# Nanobody mutations at the RRP5 S1 domain interface

The target is the S1 motif domain of the rRNA biogenesis protein RRP5 from Arabidopsis thaliana.

Target sequence: GDMISGRIRRVEPFGLFIDIDQTGMVGLCHISQLSDDRMENVQARYKAGESVRAKILKLDEEKKRISLGMK

Starting nanobody, numbered sequentially along its chain: DVQLVESGGGLVQAGGSLRLSCAASGFTISEYFVYWGRQAPGKGREWVSDIRSDDGKKYYASSVKGRFTISRDNAKNTLYLQMNNLKPEDTALYYCVKVDWDAYDPSSVWGQGTQVTVSS

Computed backbone of the complex, before any changes:
């Protein structure tokens, strides 16, 4: 997976939607890919607008879905 | 119309079991990210479990791992959550969420939920 930078678009209980810089596209970082298993309250740790770096885990070109990792 | 309907909740004693169902209509459940969440009284929403649609792997919050089992019946278009060894802290409104994971405009559809109450 390639590394990207982005900004958190939305914080959800299941993970983060991240605006990927300079692409106009949004990826999902599932809660299992954020950190160790102590991350039970994603909304307490992250806020919309925060800058992050992530690794591209999977691209589904047909459905236009981007999976991201932040471990 | 896209709809999620949860059922199977109720009152159960600590140590007991319940099986929740999330029936989907208006879309094929295996093609979308659909997960179980819960909200206890006075608490924020918590992700509980999901099945990744692309590889079928099952994921669980640490608080329920080993006690809850997620499954999906594609022929019935239904997601299940088998809850064993229930504890009072599992008391919550349990709901499922369909996530439209579009790289340009992601969105979510929520079920109304089914109440689970675990008495000591």
């Amino acid at each position: 997976g390639d590394m990207i930078s982005g900004r958190i678009r939305r914080v959800e209980p299941f993970g983060l939607f991240i605006d990927i810089d300079q692409t106009g596209m949004v990826g999902l970082c599932h809660i299992s890919q954020l950190s160790d298993d102590r991350m039970e309250n994603v909304q307490a740790r992250y806020k919309a607008g925060e800058s992050v770096r992530a690794k591209i885990l999977k691209l589904d070109e047909e459905k236009k879905r981007i999976s991201l990792g932040m471990k | 119309d896209v709809q999620l309907v949860e059922s199977g909740g109720g009152l159960v004693q600590a140590g007991g079991s319940l099986r929740l169902s999330c029936a989907a209509s208006g879309f094929t459940i295996s093609e979308y990210f659909v997960y179980w969440g819960r909200q206890a009284p006075g608490k924020g929403r918590e992700w509980v479990s999901d099945i990744r649609s692309d590889d079928g792997k099952k994921y669980y919050a640490s608080s329920v791992k080993g006690r809850f089992t997620i499954s999906r019946d594609n022929a019935k278009n239904t997601l299940y959550l088998q809850m064993n060894n229930l504890k009072p802290e599992d008391t919550a409104l349990y709901y499922c969420v369909k996530v439209d994971w579009d790289a340009y405009d992601p969105s979510s559809v929520w079920g109304q939920g089914t109440q689970v109450t675990v008495s000591s």

Every effect described here comes from comparing modelled complexes, so structures and outcomes alike are computed, not measured.

## The patch around target Phe14 and His30, and its surroundings

Trial 1 changes the binder's Phe33 to Tyr, adding a hydroxyl to a CDR1 ring that rests against target Phe14, Leu28 and His30. Predicted affinity decreases, so the starting design remains the baseline. Tyr33 no longer reaches Leu28, and binder Trp101 loses its backbone hydrogen bond to target Arg65. The hydroxyl may fit poorly in this largely nonpolar patch.

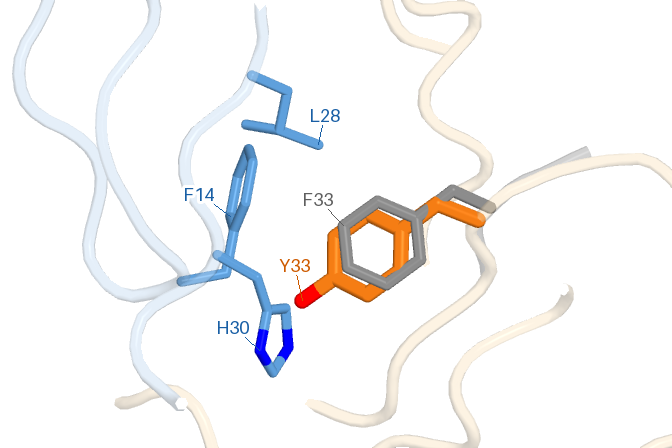
Phe33 to Tyr, with the old side chain in gray, the new one in orange, and target Phe14, Leu28 and His30 in blue. These views use one predicted model apiece and draw its polar contacts as dashes; the description keeps to bonds found in a majority of the models.

Trial 2 combines Phe33 to Tyr with two CDR3 mutations, Trp101 to Leu and Ala103 to Asn. Trp101 lies against target Leu28, Arg65, Ile66 and Ser67, while Ala103 forms backbone-to-backbone hydrogen bonds with target Val26 and Lys64. The variant comes out behind in the prediction. Its pose is too uncertain to show what each mutation does.

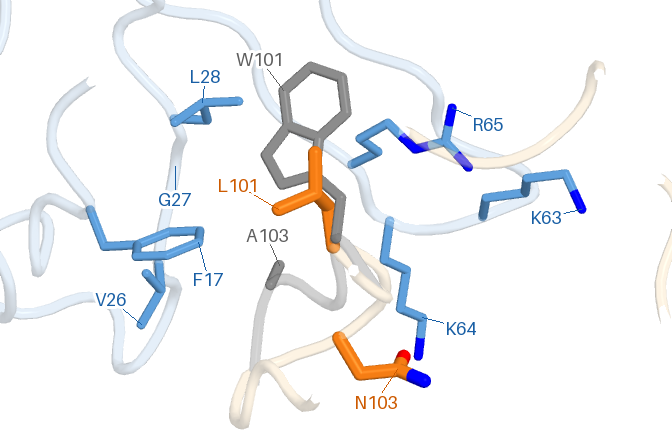
Trp101 to Leu and Ala103 to Asn, near target Val26, Leu28, Lys64 and Arg65.

Trial 3 changes Tyr59 to Leu in CDR2, where the tyrosine touches target His30 and Ser32. Predicted affinity is about the same, and the baseline stays. Leu59 keeps only the Ser32 contact, suggesting that the ring's contact with His30 is dispensable.

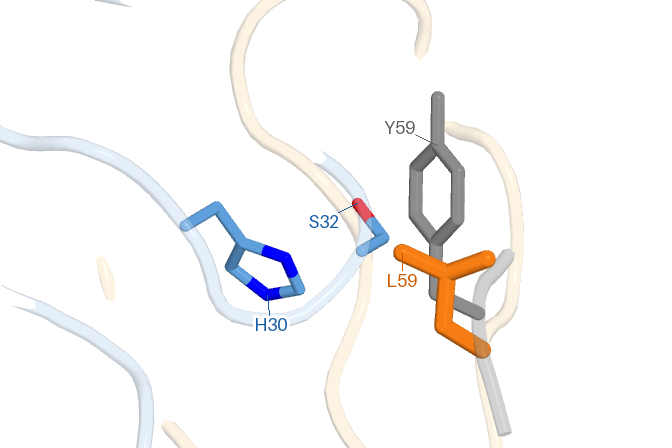
Tyr59 to Leu, beside target His30 and Ser32.

Trial 4 changes Asp54 to Asn, Asp105 to Pro and Ser107 to Phe. Asp54 forms a salt bridge with target Lys58, Asp105 grazes target Arg9, and Ser107 has no lasting contact. By the model, this design is less likely to bind. No reliable pose emerges, so neutralizing Asp54 and distorting CDR3 are both possible causes.

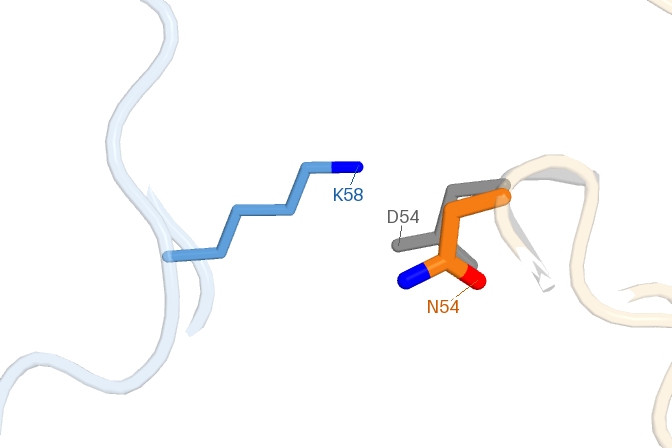
Asp54 to Asn, beside target Lys58.

Trial 5 changes Phe33 to Thr, Asp50 to Glu and Arg52 to Glu. Phe33 and Asp50 both meet target His30, the latter with a hydrogen bond, while Arg52 only brushes target Ser67. The combination is computed to be unfavorable. The binder's placement is uncertain, though losing a ring and putting two glutamates close together could each contribute.

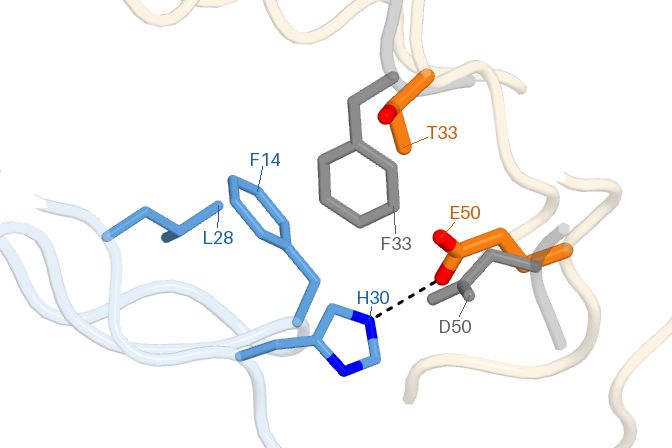
Phe33 to Thr and Asp50 to Glu, near target Phe14, Leu28 and His30.

Trial 6 changes only Asp54 to Gly, removing the side chain paired with target Lys58. The result is expected to be a weaker binder. Gly54 scarcely reaches the lysine, and binder Trp101 loses its backbone hydrogen bond to target Arg65. The missing salt bridge is a likely cause, although glycine may also loosen CDR2.

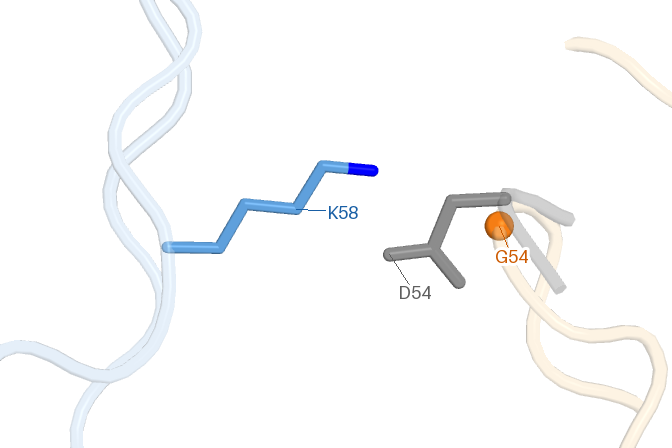
Asp54 to Gly, beside target Lys58.

Trial 7 changes Glu31 to Ser, Phe33 to Leu and Val99 to Leu. Glu31 has a backbone hydrogen bond to target Arg65, Phe33 and Val99 share target Phe14, and Val99 also touches target Phe17. Predicted affinity falls. Without a dependable pose, the contacts cannot explain why.

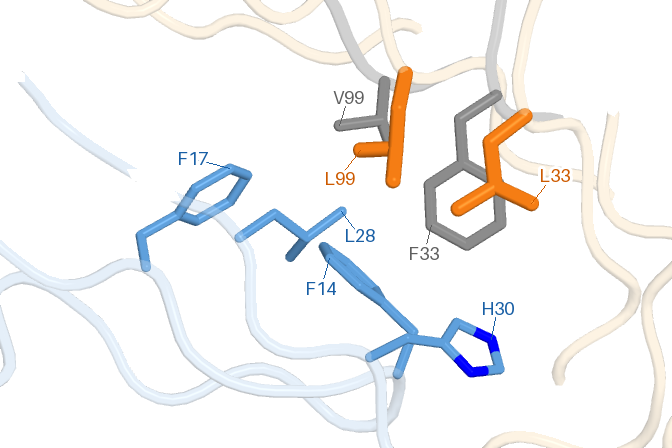
Phe33 to Leu and Val99 to Leu, near target Phe14, Phe17, Leu28 and His30.

Trial 8 changes Phe33 to Met, putting a flexible chain where the ring meets target Phe14, Leu28 and His30. The mutation is computed to be roughly neutral and is not kept. Met33 touches only Phe14, and binder Trp101 loses its contact with target Ile66 and its hydrogen bond to target Arg65. Trial 1 shares some of these losses, so its penalty more likely comes from the hydroxyl itself.

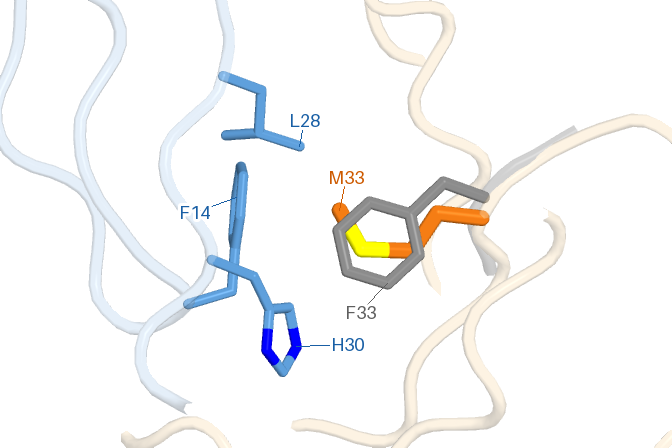
Phe33 to Met, beside target Phe14, Leu28 and His30.

Trial 9 changes Tyr35 to Trp, Asp50 to Ser and Trp101 to Val. The original residues meet the target at Phe14, at His30 and around Leu28 and Arg65, respectively. This design comes out far behind in the prediction. It has no trustworthy pose, and disturbing several parts of the interface at once may be more than the complex can absorb.

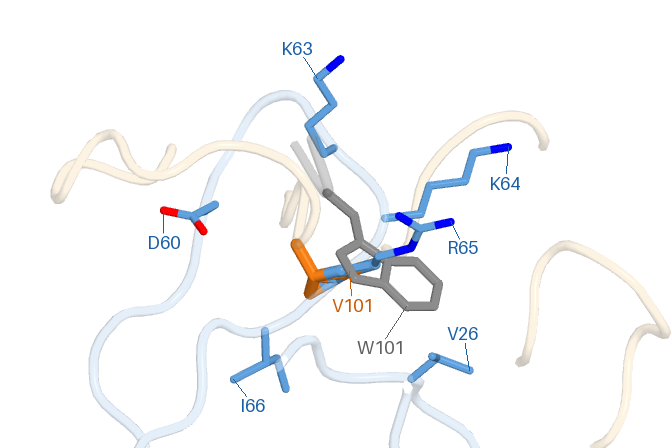
Trp101 to Val, with the old binder laid onto the new pose, near target Val26, Lys64, Arg65 and Ile66.

## CDR3 and the strands carrying target Phe17 and Arg65

Trial 10 changes Arg52 to Gln, Trp101 to Tyr and Pro106 to Tyr. Arg52 skims target Ser67, Trp101 covers target Leu28 and Arg65 through Ser67, and Pro106 touches target Phe17 and Val26. Predicted affinity increases greatly, and all three mutations enter the baseline.

Tyr106 lies against target Arg10 and Phe17 and hydrogen-bonds to target Glu12. Tyr101 meets target Phe17, Leu28 and Arg65, keeping the backbone hydrogen bond, while Gln52 only grazes target His30. Binder Asp102 replaces Tyr104 against target Lys64, Glu31 loses its hydrogen bond, and Phe33 leaves target Leu28. Tyr106 plausibly drives the gain by offering both a packing surface and a donor for a carboxylate, but this trial does not isolate it.

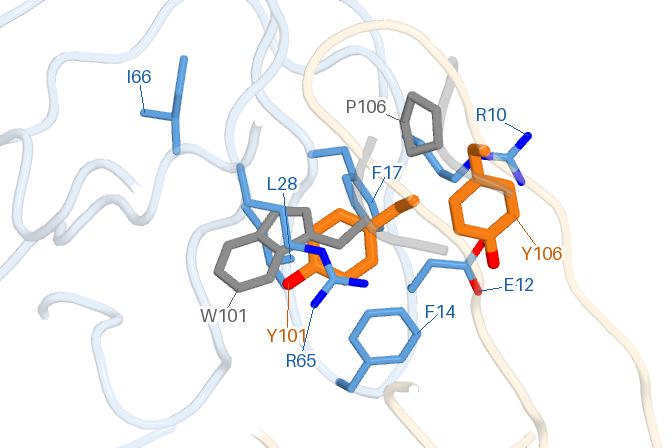
Trp101 to Tyr and Pro106 to Tyr, near target Arg10, Glu12, Phe17, Leu28 and Arg65.

Trial 11 changes Tyr101 to Trp, against target Phe17, Leu28 and Arg65. The two designs come out about level in the prediction, so Tyr101 stays. Tryptophan makes the same contacts, backbone hydrogen bond included. Either ring apparently serves, which points to position 106 or 52 for the previous gain.

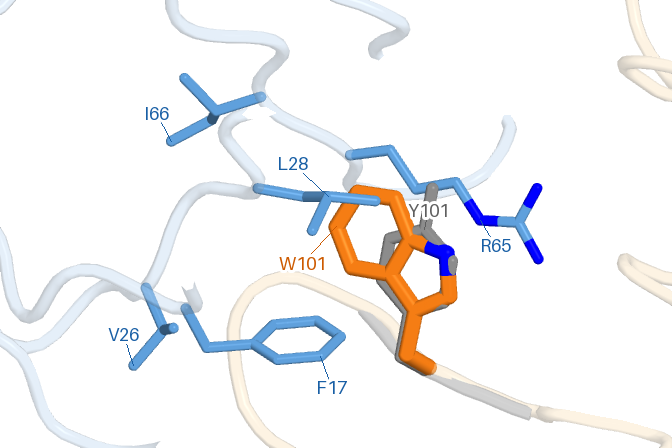
Tyr101 to Trp, beside target Phe17, Leu28 and Arg65.

Trial 12 changes Asp105 to Ser at a CDR3 position with no persistent target contact. The design is more likely to bind, by the model, and becomes the baseline. Ser105 has no steady partner either, so contacts do not explain the gain. Loop shape or the removal of a negative charge might.

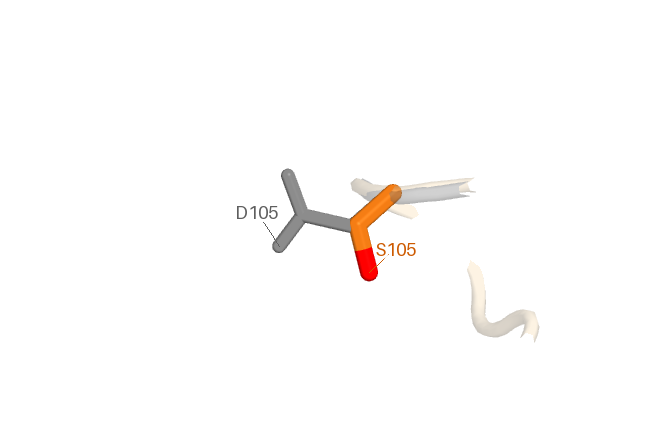
Asp105 to Ser, with no target residue close enough to draw.

Trial 13 changes Tyr101 to Phe, Ala103 to Gly and Tyr106 to Phe. Tyr101 sits on target Phe17, Leu28 and Arg65, Ala103 touches target Met25, and Tyr106 hydrogen-bonds to target Glu12. Predicted affinity drops sharply. Both rings keep their packing and the backbone hydrogen bonds survive, but the Glu12 bond and position 103's contact with Met25 disappear. Either loss could matter, as could glycine's flexibility.

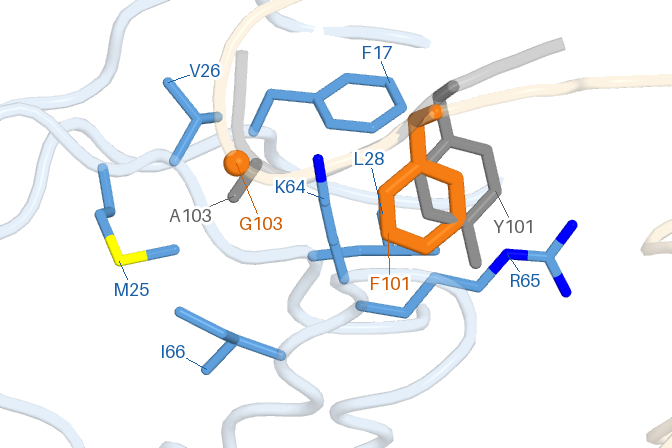
Tyr101 to Phe and Ala103 to Gly, near target Phe17, Met25, Val26, Lys64 and Arg65.

Trial 14 changes Phe33 to Leu, Tyr101 to Trp and Tyr106 to Pro. Phe33 now touches only target Phe14, Tyr101 lies by target Leu28, and Tyr106 engages target Arg10, Glu12 and Phe17. A much weaker binder is expected. Leu33 keeps Phe14, but Pro106 reaches only target Phe17 and Val26. Trp101 lacks the Phe17 contact and backbone hydrogen bond, and binder Asp102 leaves target Lys64. New contacts elsewhere, including hydrogen bonds from binder Glu31 and Gln52, do not compensate. Losing Tyr106 is the likeliest cause.

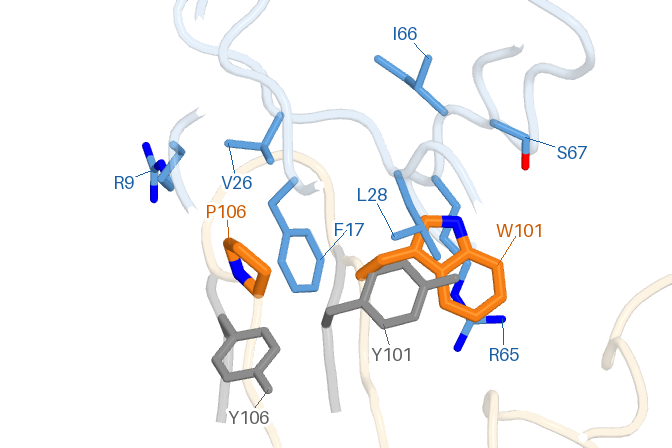
Tyr101 to Trp and Tyr106 to Pro, near target Phe17, Val26, Leu28 and Arg65.

## Across the face, from target Ser32 to Lys64

Trial 15 changes Phe33 to Thr, Tyr59 to His and Asp102 to Ser. On the target, Phe33 touches Phe14, Tyr59 touches His30 and Ser32, and Asp102 touches Lys64. The set is computed to be strongly unfavorable. His59 and Ser102 keep those partners, and binder Gln52 gains a hydrogen bond to His30, but Thr33 has no steady contact. Small, polar threonine probably covers Phe14 poorly, though the other mutations may share responsibility.

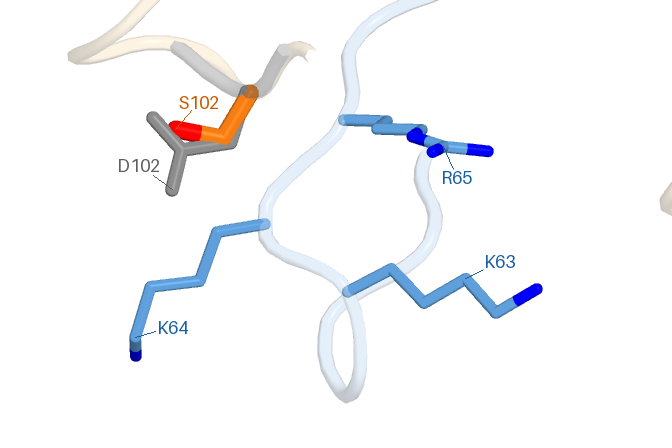
Asp102 to Ser, beside target Lys63, Lys64 and Arg65.

Trial 16 changes Phe33 to Leu, Tyr101 to Trp and Asp102 to Thr, facing target Phe14, Leu28 and Lys64, respectively. Predicted affinity hardly moves, and the baseline stands. The contacts persist, and Trp101 adds target Ile66. Leucine seems adequate at 33, and a negative charge seems unnecessary at 102. Because Leu33 and Trp101 also appear in trial 14, suspicion there falls more firmly on Tyr106 to Pro.

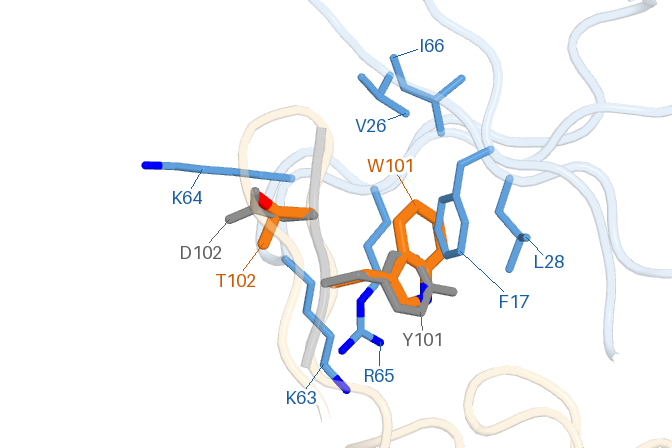
Tyr101 to Trp and Asp102 to Thr, near target Phe17, Leu28, Lys64, Arg65 and Ile66.

Trial 17 changes Lys57 to Arg, Tyr59 to Leu and Tyr101 to Trp. Lys57 has no regular partner, Tyr59 rests on target His30 and Ser32, and Tyr101 on target Phe17, Leu28 and Arg65. The design comes out ahead in the prediction and becomes the baseline. Arg57 also lacks a partner, Leu59 only brushes the target, and Trp101 repeats the tyrosine's contacts. Nothing here explains the gain. Leu59 and Trp101 are each neutral alone, but on earlier baselines, so Arg57 cannot simply take the credit.

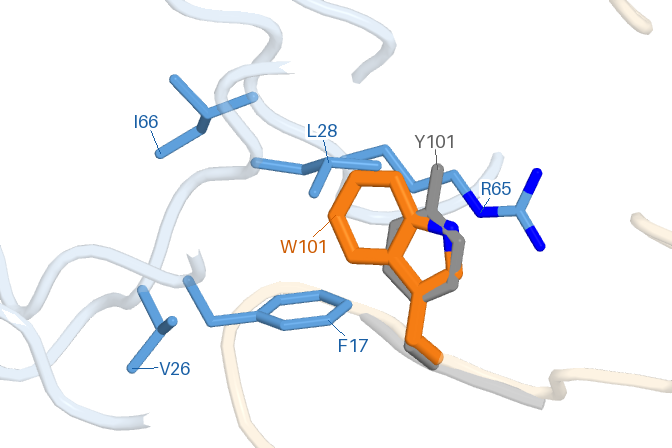
Tyr101 to Trp, beside target Phe17, Val26, Leu28, Arg65 and Ile66.

## CDR3 near target Arg10 and Met25

Trial 18 changes Trp101 to Phe, Tyr104 to Trp and Tyr106 to His. Trp101 covers target Phe17, Leu28 and Arg65, Tyr104 touches target Met25 and Lys64, and Tyr106 bonds to target Glu12. By the model, the variant is far less likely to bind. All three new rings retain the packing partners, but His106 makes no Glu12 hydrogen bond, perhaps because it is too short. This echoes trial 13, although both designs also carry Phe101, which could contribute.

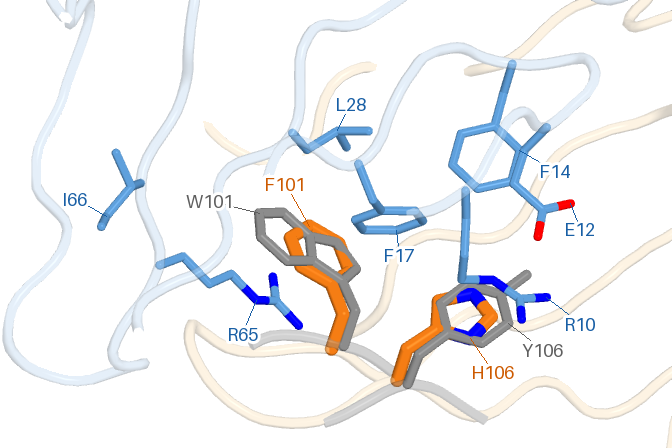
Trp101 to Phe and Tyr106 to His, near target Arg10, Glu12, Phe17, Leu28 and Arg65.

Trial 19 changes Phe33 to Leu, Tyr104 to Phe and Tyr106 to Glu. On the target, Phe33 meets Phe14, Tyr104 meets Met25 and Lys64, and Tyr106 meets Arg10, Glu12 and Phe17. Predicted affinity decreases steeply. Glu106 keeps the packing and forms salt bridges with target Arg9 and Arg10, but lacks the Glu12 bond. Phe104 loses Lys64, and Leu33 hardly reaches Phe14. Charge pairs, which compete with water, probably cannot replace the tyrosine's ring and hydroxyl, though the other losses may add to the cost.

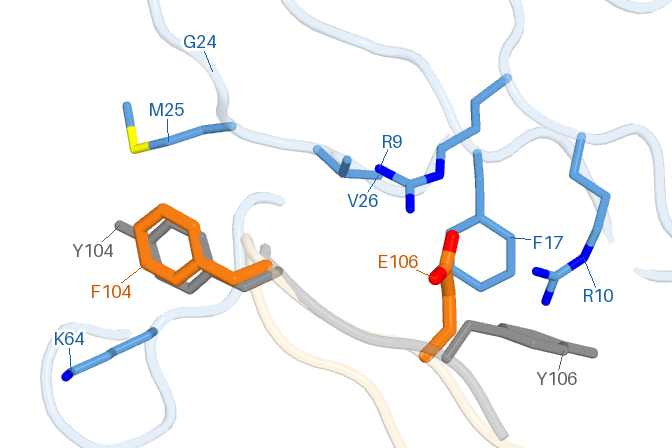
Tyr106 to Glu and Tyr104 to Phe, near target Arg9, Arg10, Phe17, Met25 and Lys64.

## The whole interface

The best design is that of trial 17, which comes out far ahead of the start in the prediction and has a confidently modelled interface. It carries Arg52 to Gln, Lys57 to Arg, Tyr59 to Leu, Asp105 to Ser and Pro106 to Tyr, with position 101 back at tryptophan.

Final sequence: DVQLVESGGGLVQAGGSLRLSCAASGFTISEYFVYWGRQAPGKGREWVSDIQSDDGRKLYASSVKGRFTISRDNAKNTLYLQMNNLKPEDTALYYCVKVDWDAYSYSSVWGQGTQVTVSS

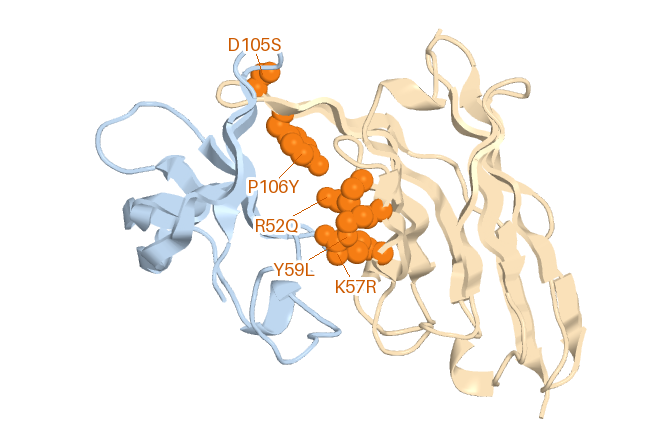
The final complex, with the target in pale blue, the binder in pale orange and side chains that differ from the start as orange spheres.

The predictions favor a CDR3 with tyrosine at 106, lying on target Arg10 and Phe17 and hydrogen-bonding to Glu12, and tryptophan or tyrosine at 101, covering target Phe17, Leu28 and Arg65. Between them, Ala103 pairs with the target backbone at Val26 and Lys64 and joins Tyr104 against target Met25, though neither binder residue is tested alone.

Elsewhere they favor a sizable nonpolar side chain at 33 against target Phe14, and aspartate at 54 opposite target Lys58. Binder Tyr35, Trp47 and Val99 also surround Phe14, and Asp50 bonds to target His30, but their separate contributions are unknown. Binder positions 59 and 102 appear more tolerant, and serine is preferred to aspartate at 105.

By the model, the changes to avoid are tyrosine or threonine at 33, removal of the acid at 54 and, above all, replacement of Tyr106. Although that replacement always comes with other mutations, every design that makes it is predicted to bind far more weakly.